# Designing a minibinder against a CesT family chaperone

The target is a CesT family type III secretion system chaperone from Pseudomonadota.

Target sequence: MTHPYQNLLTDLAQHIGVDPPSLLAEQELRIDALSIFVQQSGEEEAPDVLLCTVLGELPQPRFAQVARTLLQANHLWVGTGGGTLGLSPEGDTVTWCLRLPLQKLDAQMLAVLLADFAKLGLAWREYLEADEGAAPEAPMQMPSMMFAMRV

Starting minibinder: SVRIDMDEFLDRLLEFASGILDEERLERFERRIYGYYRFYGPFLEGLSGFRLYMMYIQYIFAKKMGASDEDAEALRAFLREFVEEQKERERRRR

Here is the predicted structure of the unmutated complex.
């Protein structure tokens, strides 16, 4: 864990009102029902902040449709906020990961990104958890801040 | 560069879970945990990969095994303590 990353998390904790030592130790934020893991990744000279969460289970009755929709969401990042949707090795647990350049982030930006990440993540969870006949439309609209960070 | 002793981890994780989950749920938990490890193996032995494994384990324990909020918090504490022990061992080797 590098000093710029440690400083970012400390500032974030202060910005959102959580205990900085706890955030640095756990590197996990729970926003509503979504648990978001935060860690440093990438090359030493070009480090990233990695956001990861488990969205839910791939619904067996809708398996082919949902798997296709997940791939369509990854296409040009239209439903992933610039990240990636994936399946666990057993093929049934859906994960979502997003990489952000550490150099472009401050605590205020990261706090807004986390809120957007949680909002889109919960929409995906609702899509995954819906019954066969009541499934909402997949959340293919990207929050504005996620588009801005891609620039 | 912290290395995770995965044999120790899996033994201690399943012992922890055995105090909470009944036999049927413990078997299902074990299958999920070992299945994930079998697929990703060496990647999970580094700290970055292990933290993603913690994410998966926490989800499975809480959501699929139906653990209470209190038991889910106990698992988070166990995982955090295990990682700190591994970091401390690495510091002492230096």
């Amino acid at each position: 864990m590098t000093h710029p990353y440690q400083n970012l998390l400390t500032d974030l904790a202060q910005h959102i009102g959580v205990d900085p030592p706890s955030l640095l130790a756990e590197q996990e934020l729970r926003i509503d029902a979504l648990s978001i893991f935060v860690q440093q990744s990438g090359e030493e000279e070009a480090p990233d902040v990695l956001l990861c969460t488990v969205l839910g289970e791939l619904p067996q009755p809708r398996f082919a449709q949902v798997a296709r929709t997940l791939l369509q969401a990854n296409h040009l990042w239209v439903g992933t906020g610039g990240g990636t949707l994936g399946l666990s090795p057993e093929g049934d647990t859906v994960t979502w990961c997003l990489r952000l350049p550490l150099q472009k982030l401050d605590a205020q930006m990261l706090a807004v990104l986390l809120a957007d990440f949680a909002k889109l993540g919960l929409a995906w969870r609702e899509y995954l958890e819906a019954d066969e006949g009541a499934a909402p439309e997949a959340p293919m609209q990207m929050p504005s801040m996620m588009f801005a960070m891609r620039v | 560069s912290v290395r995770i002793d995965m044999d120790e981890f899996l033994d201690r994780l399943l012992e922890f879970a055995s105090g909470i989950l009944d036999e049927e749920r413990l078997e299902r938990f074990e299958r999920r945990i070992y299945g994930y490890y079998r697929f990703y193996g060496p990647f999970l032995e580094g700290l970055s990969g292990f933290r993603l494994y913690m994410m998966y384990i926490q989800y499975i324990f809480a959501k699929k095994m139906g653990a209470s909020d209190e038991d889910a918090e106990a698992l988070r504490a166990f995982l955090r303590e295990f990682v700190e022990e591994q970091k401390e061992r690495e510091r002492r080797r230096r």

Every structure and binding outcome here comes from computation, not from experiment.

## Helix 3 and the target's strands

Problem: The first candidate makes Ser48→Glu and Tyr56→Leu in binder helix 3. Ser48 has a backbone hydrogen bond to target Gln39, and Tyr56 rests against target Ser88. Would these substitutions be expected to raise or lower binding?

Solution: Raise it, most likely, and this becomes the current lead. Glu48 keeps the backbone bond and reaches target Ser41 and Arg99, adding a hydrogen bond and a salt bridge. Leu56 only grazes target Val54 and Thr95. Binder Tyr36 gains a bond to target Glu90, while binder Arg51 loses its bonds to target Gln27 and Gln39. The new charge pair is a plausible cause, though neither substitution is tested alone.

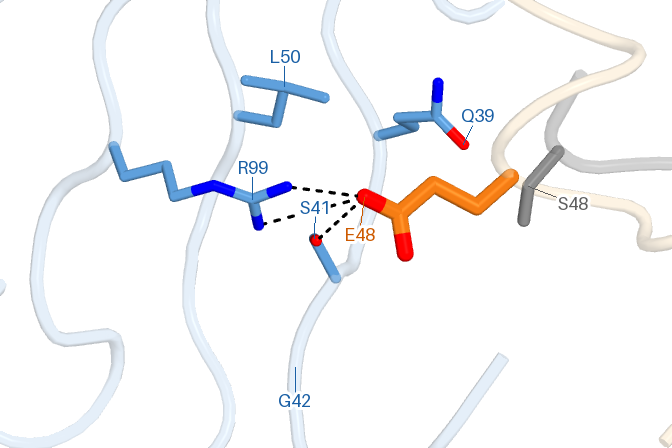
Ser48→Glu near target Gln39, Ser41 and Arg99, with the old side chain gray, the new one orange and target residues blue. Each close-up shows one of several predicted models, with close polar atoms joined by dashes; only those that persist from model to model count as bonds in the text.

Problem: Binder Tyr53 and Ile60, also in helix 3, have no steady target contact. Do Tyr53→Phe and Ile60→Asp hurt or help predicted binding?

Solution: They help, and both pass into the current lead. Neither new residue engages the target. Elsewhere, binder Glu73 pairs with target Arg30 and binder Tyr36 releases target Glu90. The effect may be indirect; the contacts do not explain it.

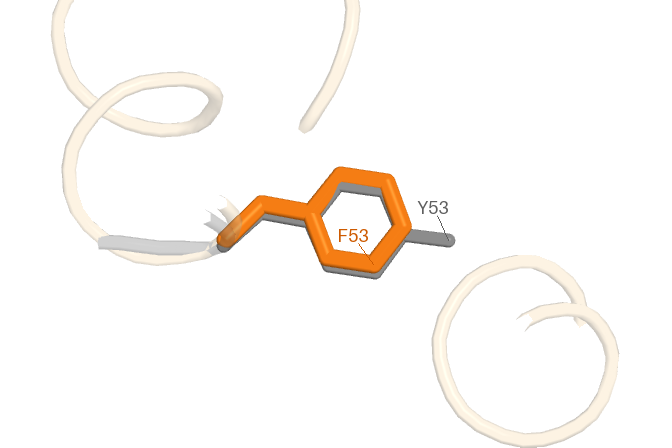
Tyr53→Phe, with no target residue close enough to draw.

## Flanking helices and the target's loops

Problem: Binder Ala72, in helix 4, makes no lasting contact with the target. In which direction does Ala72→Val push predicted binding?

Solution: Nowhere; it stays about level, and alanine is kept. Valine finds no partner either, so its extra bulk probably has nothing to fill.

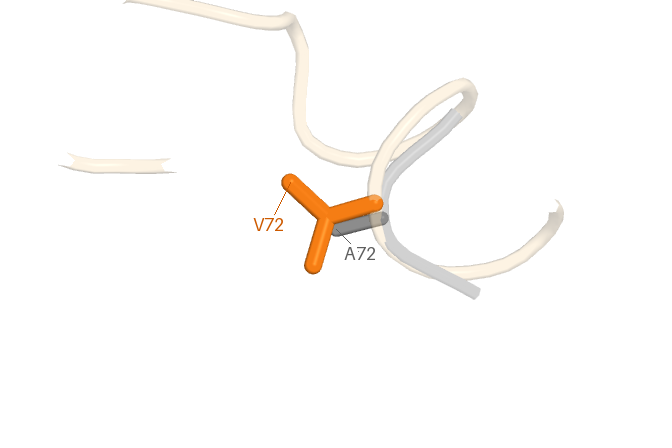
Ala72→Val, with no target residue in drawing range.

Problem: Binder Glu15, in helix 1, has no steady target partner, while Phe39, in helix 2, leans on the target's loop residue Pro89. How do Glu15→Arg and Phe39→Trp affect recognition?

Solution: Predicted recognition looks essentially the same, so neither is adopted. Arg15 stays out of contact, and Trp39 meets the same proline. The charge reversal probably lies too far from the interface to matter.

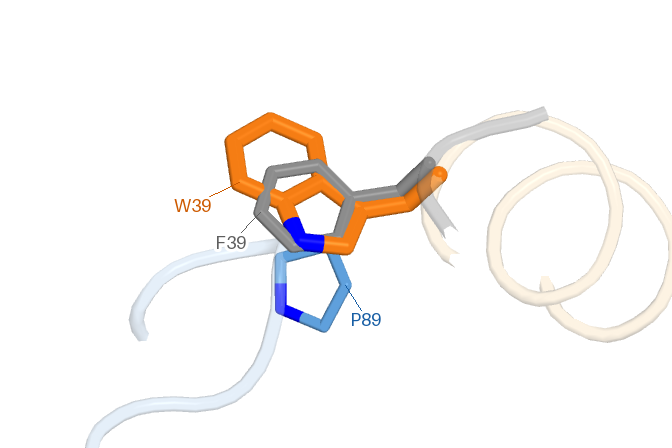
Phe39→Trp beside target Pro89.

Problem: Binder Lys64, in helix 3, forms salt bridges with target Glu57 and Asp92, and binder Glu73, in helix 4, forms one with target Arg30. Should Lys64→Arg with Glu73→Asp raise or lower binding?

Solution: Neither; binding would likely be unchanged, and the current lead stands. Arg64 keeps the Asp92 bridge and hydrogen-bonds to that residue's backbone and to target Thr93, but merely packs against Glu57. The shorter Asp73 loses Arg30. Binder Arg80 gains a bridge to target Glu26, while binder Tyr59 loses its Glu57 bond and Thr93 contact. Gains and losses may cancel.

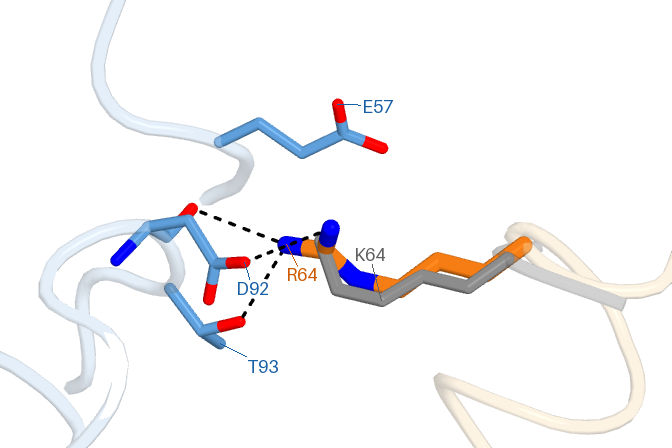
Lys64→Arg among target Glu57, Asp92 and Thr93.

Problem: Binder Phe39 lies against target Pro89. Does Phe39→Trp alone hurt or help predicted binding?

Solution: Neither, so phenylalanine stays. Tryptophan again contacts just Pro89. Aromatic faces pack well against proline, and the smaller ring seems to suffice.

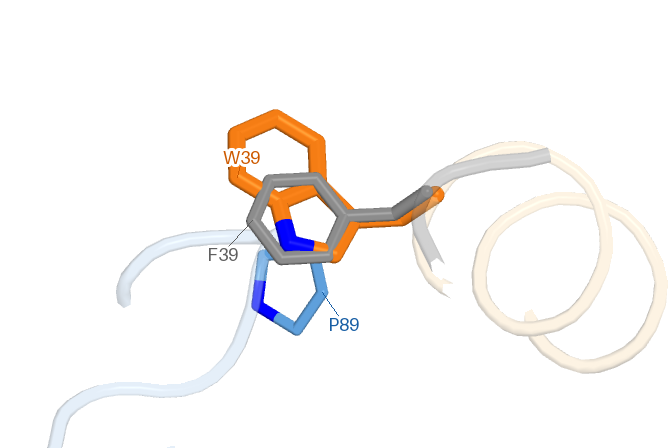
The single substitution Phe39→Trp at target Pro89.

## Around target Val54 and Phe37

Problem: Binder Tyr59, in helix 3, packs against target Val54, Glu57 and Thr93 and hydrogen-bonds to Glu57. Which way does Tyr59→Ile push predicted binding?

Solution: Sharply downward, and it is set aside. The candidate has no reliably modelled position on the target, so new contacts cannot be read. Isoleucine lacks tyrosine's reach, flat ring and hydroxyl, which probably suit this partly nonpolar, partly charged patch.

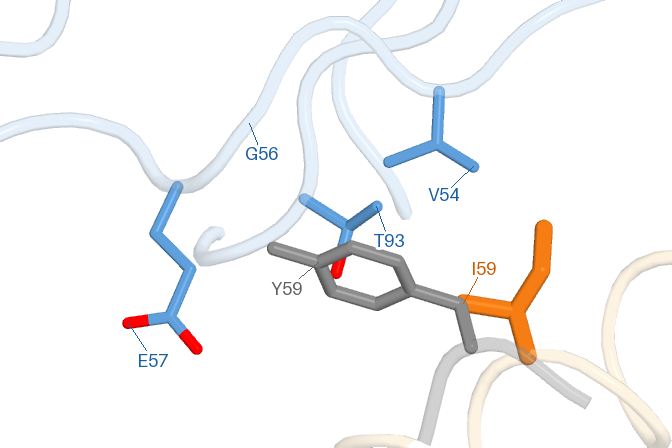
Tyr59→Ile with target Val54, Gly56, Glu57 and Thr93.

Problem: Binder Tyr40, in helix 2, touches target Pro89, and Tyr59 spans target Val54, Glu57 and Thr93. What do Tyr40→Thr and Tyr59→Leu do to recognition?

Solution: Predicted recognition suffers badly, and both tyrosines remain. Again no trustworthy bound arrangement emerges. Leucine shares isoleucine's lack of a ring and hydroxyl, so position 59 could account for the drop; the share due to Thr40 is unknown.

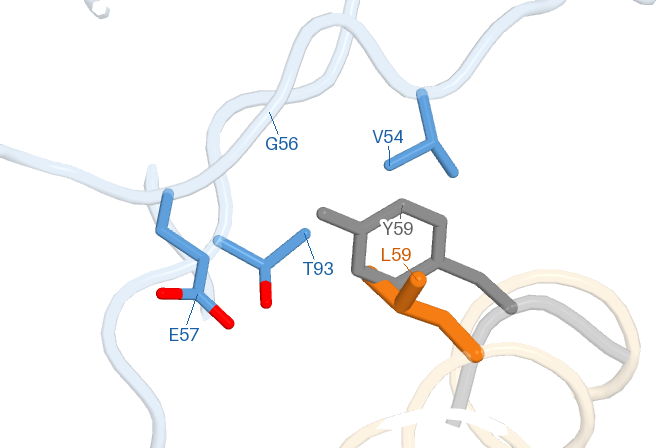
Tyr59→Leu with target Val54, Gly56, Glu57 and Thr93.

Problem: Binder Gln58, in helix 3, sits against target Phe37. Would Gln58→Ile be expected to raise or lower binding?

Solution: Raise it, most likely, and Ile58 joins the current lead. The partner is still Phe37, but a hydrocarbon side chain now covers the ring. That probably buries nonpolar surface without the cost of stripping water from an amide.

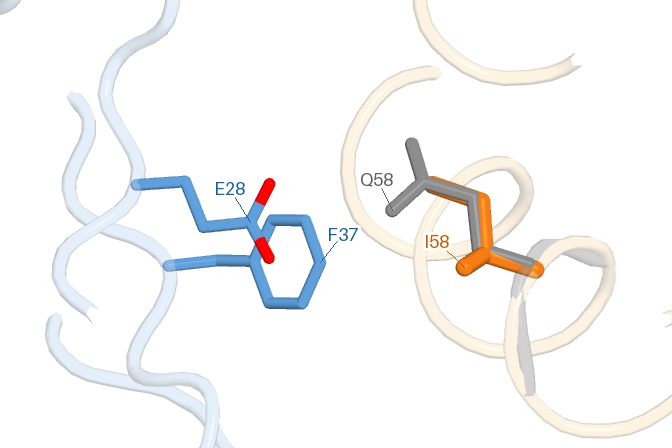
Gln58→Ile near target Glu28 and Phe37.

## Beyond the contact surface

Problem: Binder Pro42, in a loop, and Ile57, in helix 3, have no steady target contacts. Do Pro42→Ala and Ile57→Val hurt or help predicted binding?

Solution: Neither, and they are not carried forward. Both new residues also lack partners, and the binder apparently tolerates a freer loop and one less methyl group.

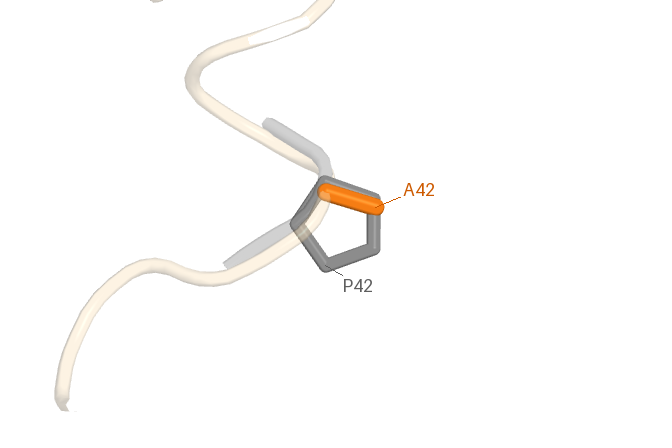
Pro42→Ala, with no target residue near enough to show.

Problem: Binder Ile33, in helix 2, does not steadily touch the target. Where does Ile33→Met push predicted binding?

Solution: It stays put, as does the current lead. Methionine makes no lasting contact either, and this exchange of nonpolar residues probably leaves the binding face intact.

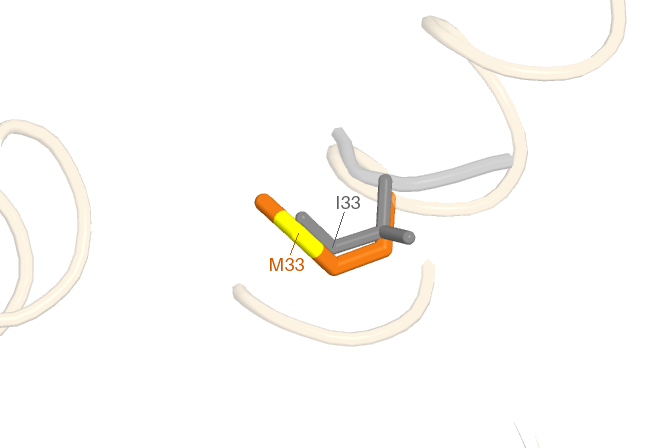
Ile33→Met, with no target residue within drawing distance.

## Helices 3 and 4 across the target's surface

Problem: Binder Leu52, in helix 3, packs against target Leu50 and Cys52, and binder Arg80, in helix 4, against target Glu26. How do Leu52→Gln and Arg80→Ala affect recognition?

Solution: Predicted recognition suffers, so both are dropped. Gln52 only brushes target Gln39, Leu50 and Cys52, and Ala80 just skims target Ala25. An amide probably fits the nonpolar patch poorly, but losing arginine beside an acidic residue may also contribute.

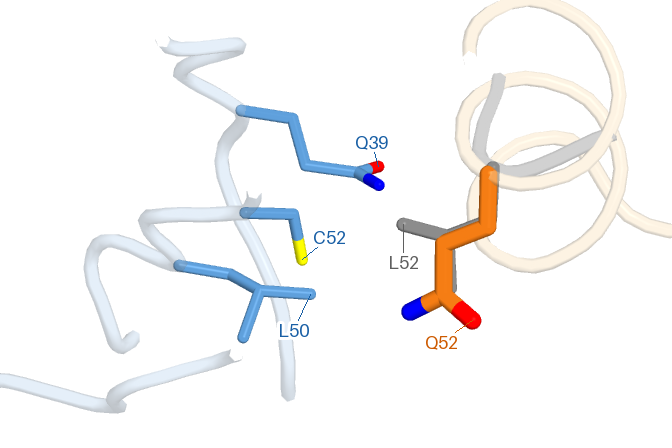
Leu52→Gln near target Gln39, Leu50 and Cys52.

Problem: Binder Leu56 lightly touches target Val54 and Thr95. Binder Arg76, in helix 4, forms a salt bridge with target Glu28 and lies against the like-charged target Arg30. Should Leu56→Ser with Arg76→Trp raise or lower binding?

Solution: Lower it greatly, by prediction, and the current lead holds. Ser56 has no steady contact. Trp76 gives up the bridge and settles on target Phe37, which binder Ile58 no longer touches; binder Lys64 also loses a bond to target Thr93. Tryptophan may displace Ile58, though the smaller, polar serine could share the blame.

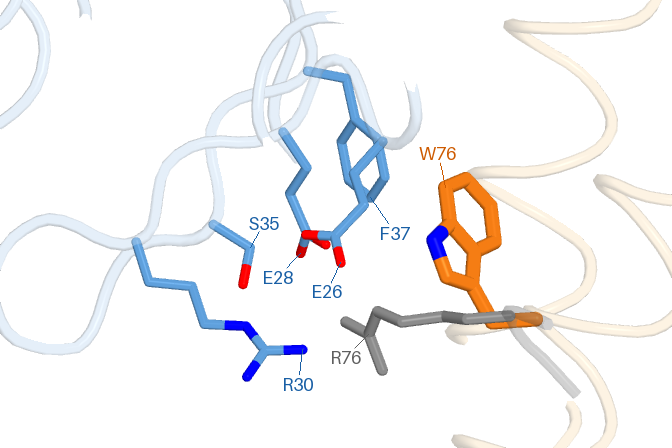
Arg76→Trp near target Glu28, Arg30 and Phe37.

Problem: Binder Tyr59 covers target Val54, Gly56, Glu57 and Thr93 and hydrogen-bonds to Glu57, while binder Arg80 rests on target Glu26. Do Tyr59→Arg and Arg80→Phe hurt or help predicted binding?

Solution: They hurt, and neither is kept. Arg59 retains Val54 and forms a salt bridge with Glu57, but approaches the positive target Arg125. Phe80 still touches Glu26. Binder Arg51 gains bonds to the target backbone, yet binder Ile58 loses Phe37, and binder Lys64 loses its Glu57 bridge and Thr93 bond. Arginine may compete with Lys64 without matching tyrosine's packing, although Phe80's effect cannot be separated.

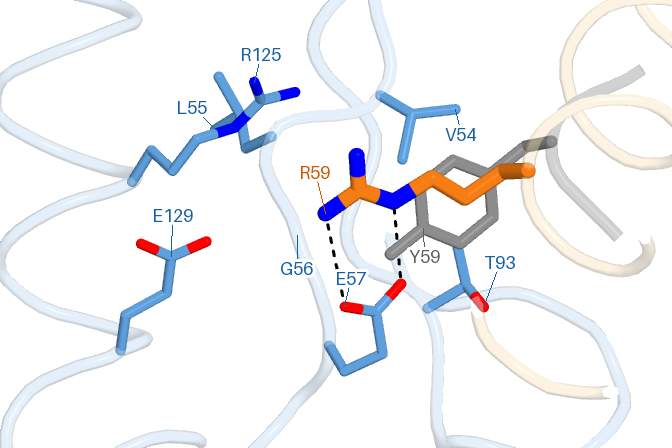
Tyr59→Arg near target Val54, Glu57, Thr93 and Arg125.

## The start of helix 3 and neighbouring helix 2

Problem: Binder Leu47 grazes target Gln39, and binder Arg51 packs against it. In which direction do Leu47→Ile and Arg51→Met push predicted binding?

Solution: Downward, so the current lead is retained. Ile47 still just grazes Gln39, and Met51 touches it along with target Gln27. However, binder Glu48 loses its Ser41 hydrogen bond and Arg99 salt bridge. Either substitution might shift this end of the helix enough to break them.

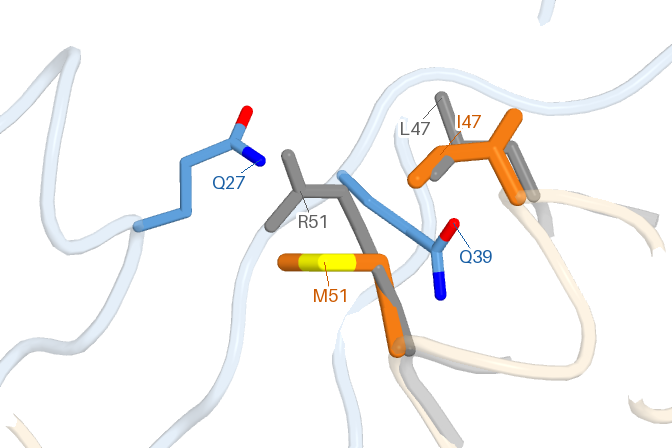
Arg51→Met and Leu47→Ile near target Gln27 and Gln39.

Problem: Binder Tyr37, in helix 2, has no regular target partner. What does Tyr37→Lys do to recognition?

Solution: Predicted recognition looks much the same, and tyrosine stays. Lysine also makes no steady contact, so its charge presumably has little to act on.

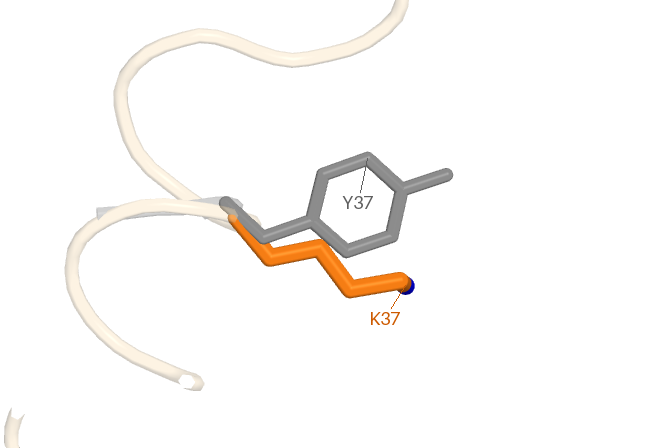
Tyr37→Lys, with no target residue close enough to appear.

Problem: Binder Leu47 lightly touches target Gln39. Binder Glu48 bonds to target Gln39, Ser41 and Arg99 and packs against target Leu50. Would Leu47→Phe with Glu48→Asp be expected to raise or lower binding?

Solution: Lower it, most likely, and neither is adopted. Phe47 has no steady contact, and Asp48 keeps only the backbone bond to Gln39, although binder Arg51 gains one to the backbone of target Gln27. Aspartate has the same charge but is one carbon shorter, probably too short to reach Arg99. Phe47 may contribute too.

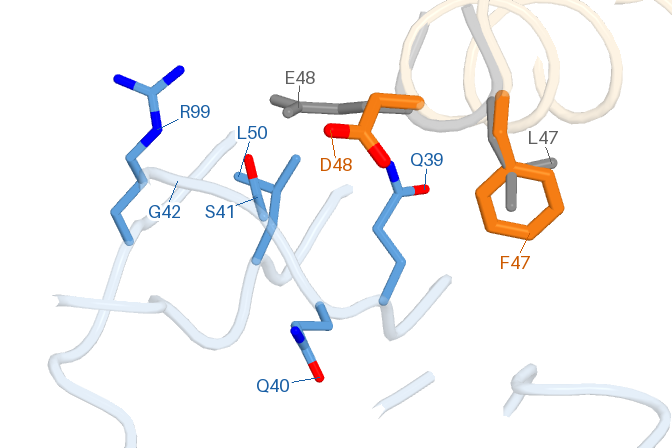
Glu48→Asp and Leu47→Phe near target Gln39, Ser41, Leu50 and Arg99.

## What the target wants from a binder

The best design carries Ser48→Glu, Tyr53→Phe, Tyr56→Leu, Gln58→Ile and Ile60→Asp. It has a confidently modelled interface and far better predicted binding than the start.

Final sequence: SVRIDMDEFLDRLLEFASGILDEERLERFERRIYGYYRFYGPFLEGLEGFRLFMMLIIYDFAKKMGASDEDAEALRAFLREFVEEQKERERRRR

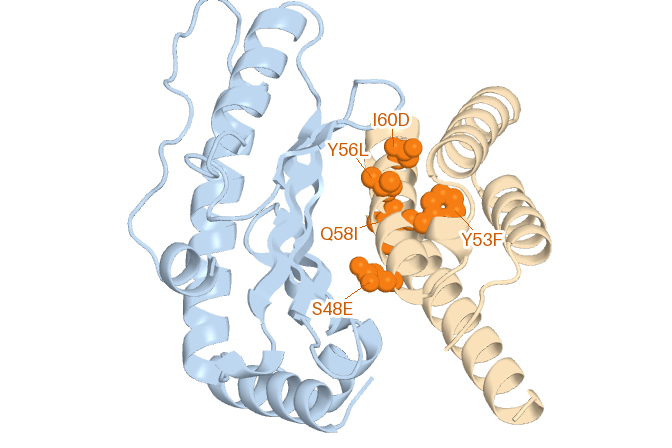
The whole final complex, with the target pale blue, the binder pale orange and side chains that differ from the start as orange spheres.

The predictions favor a nonpolar face on helix 3 laid across the target's strands. Binder Leu52 meets target Leu50 and Cys52, Ile58 covers Phe37, and the unvaried Met55 spans Phe37, Cys52, Thr53 and Val54. Single substitutions give the firmest lessons: isoleucine is favored over glutamine at 58, and tyrosine, offering both packing and a hydrogen bond, is strongly favored over isoleucine at 59.

Around this face, the predictions favor complementary charges with enough reach: binder Glu48 for target Arg99, Lys64 for Glu57 and Asp92, and Arg76 for Glu28, though this evidence comes from paired substitutions. Binder aromatics at 36, 39 and 40 surround target Pro89, with no predicted benefit from a larger ring at 39.

The predictions argue against replacing Tyr59 and, less conclusively, against shortening Glu48, disturbing its neighbours at 47 and 51, making 52 or 56 small or polar, or putting tryptophan at 76. Substitutions away from the interface mostly leave predicted binding unchanged, with the Phe53 and Asp60 pair the unexplained exception.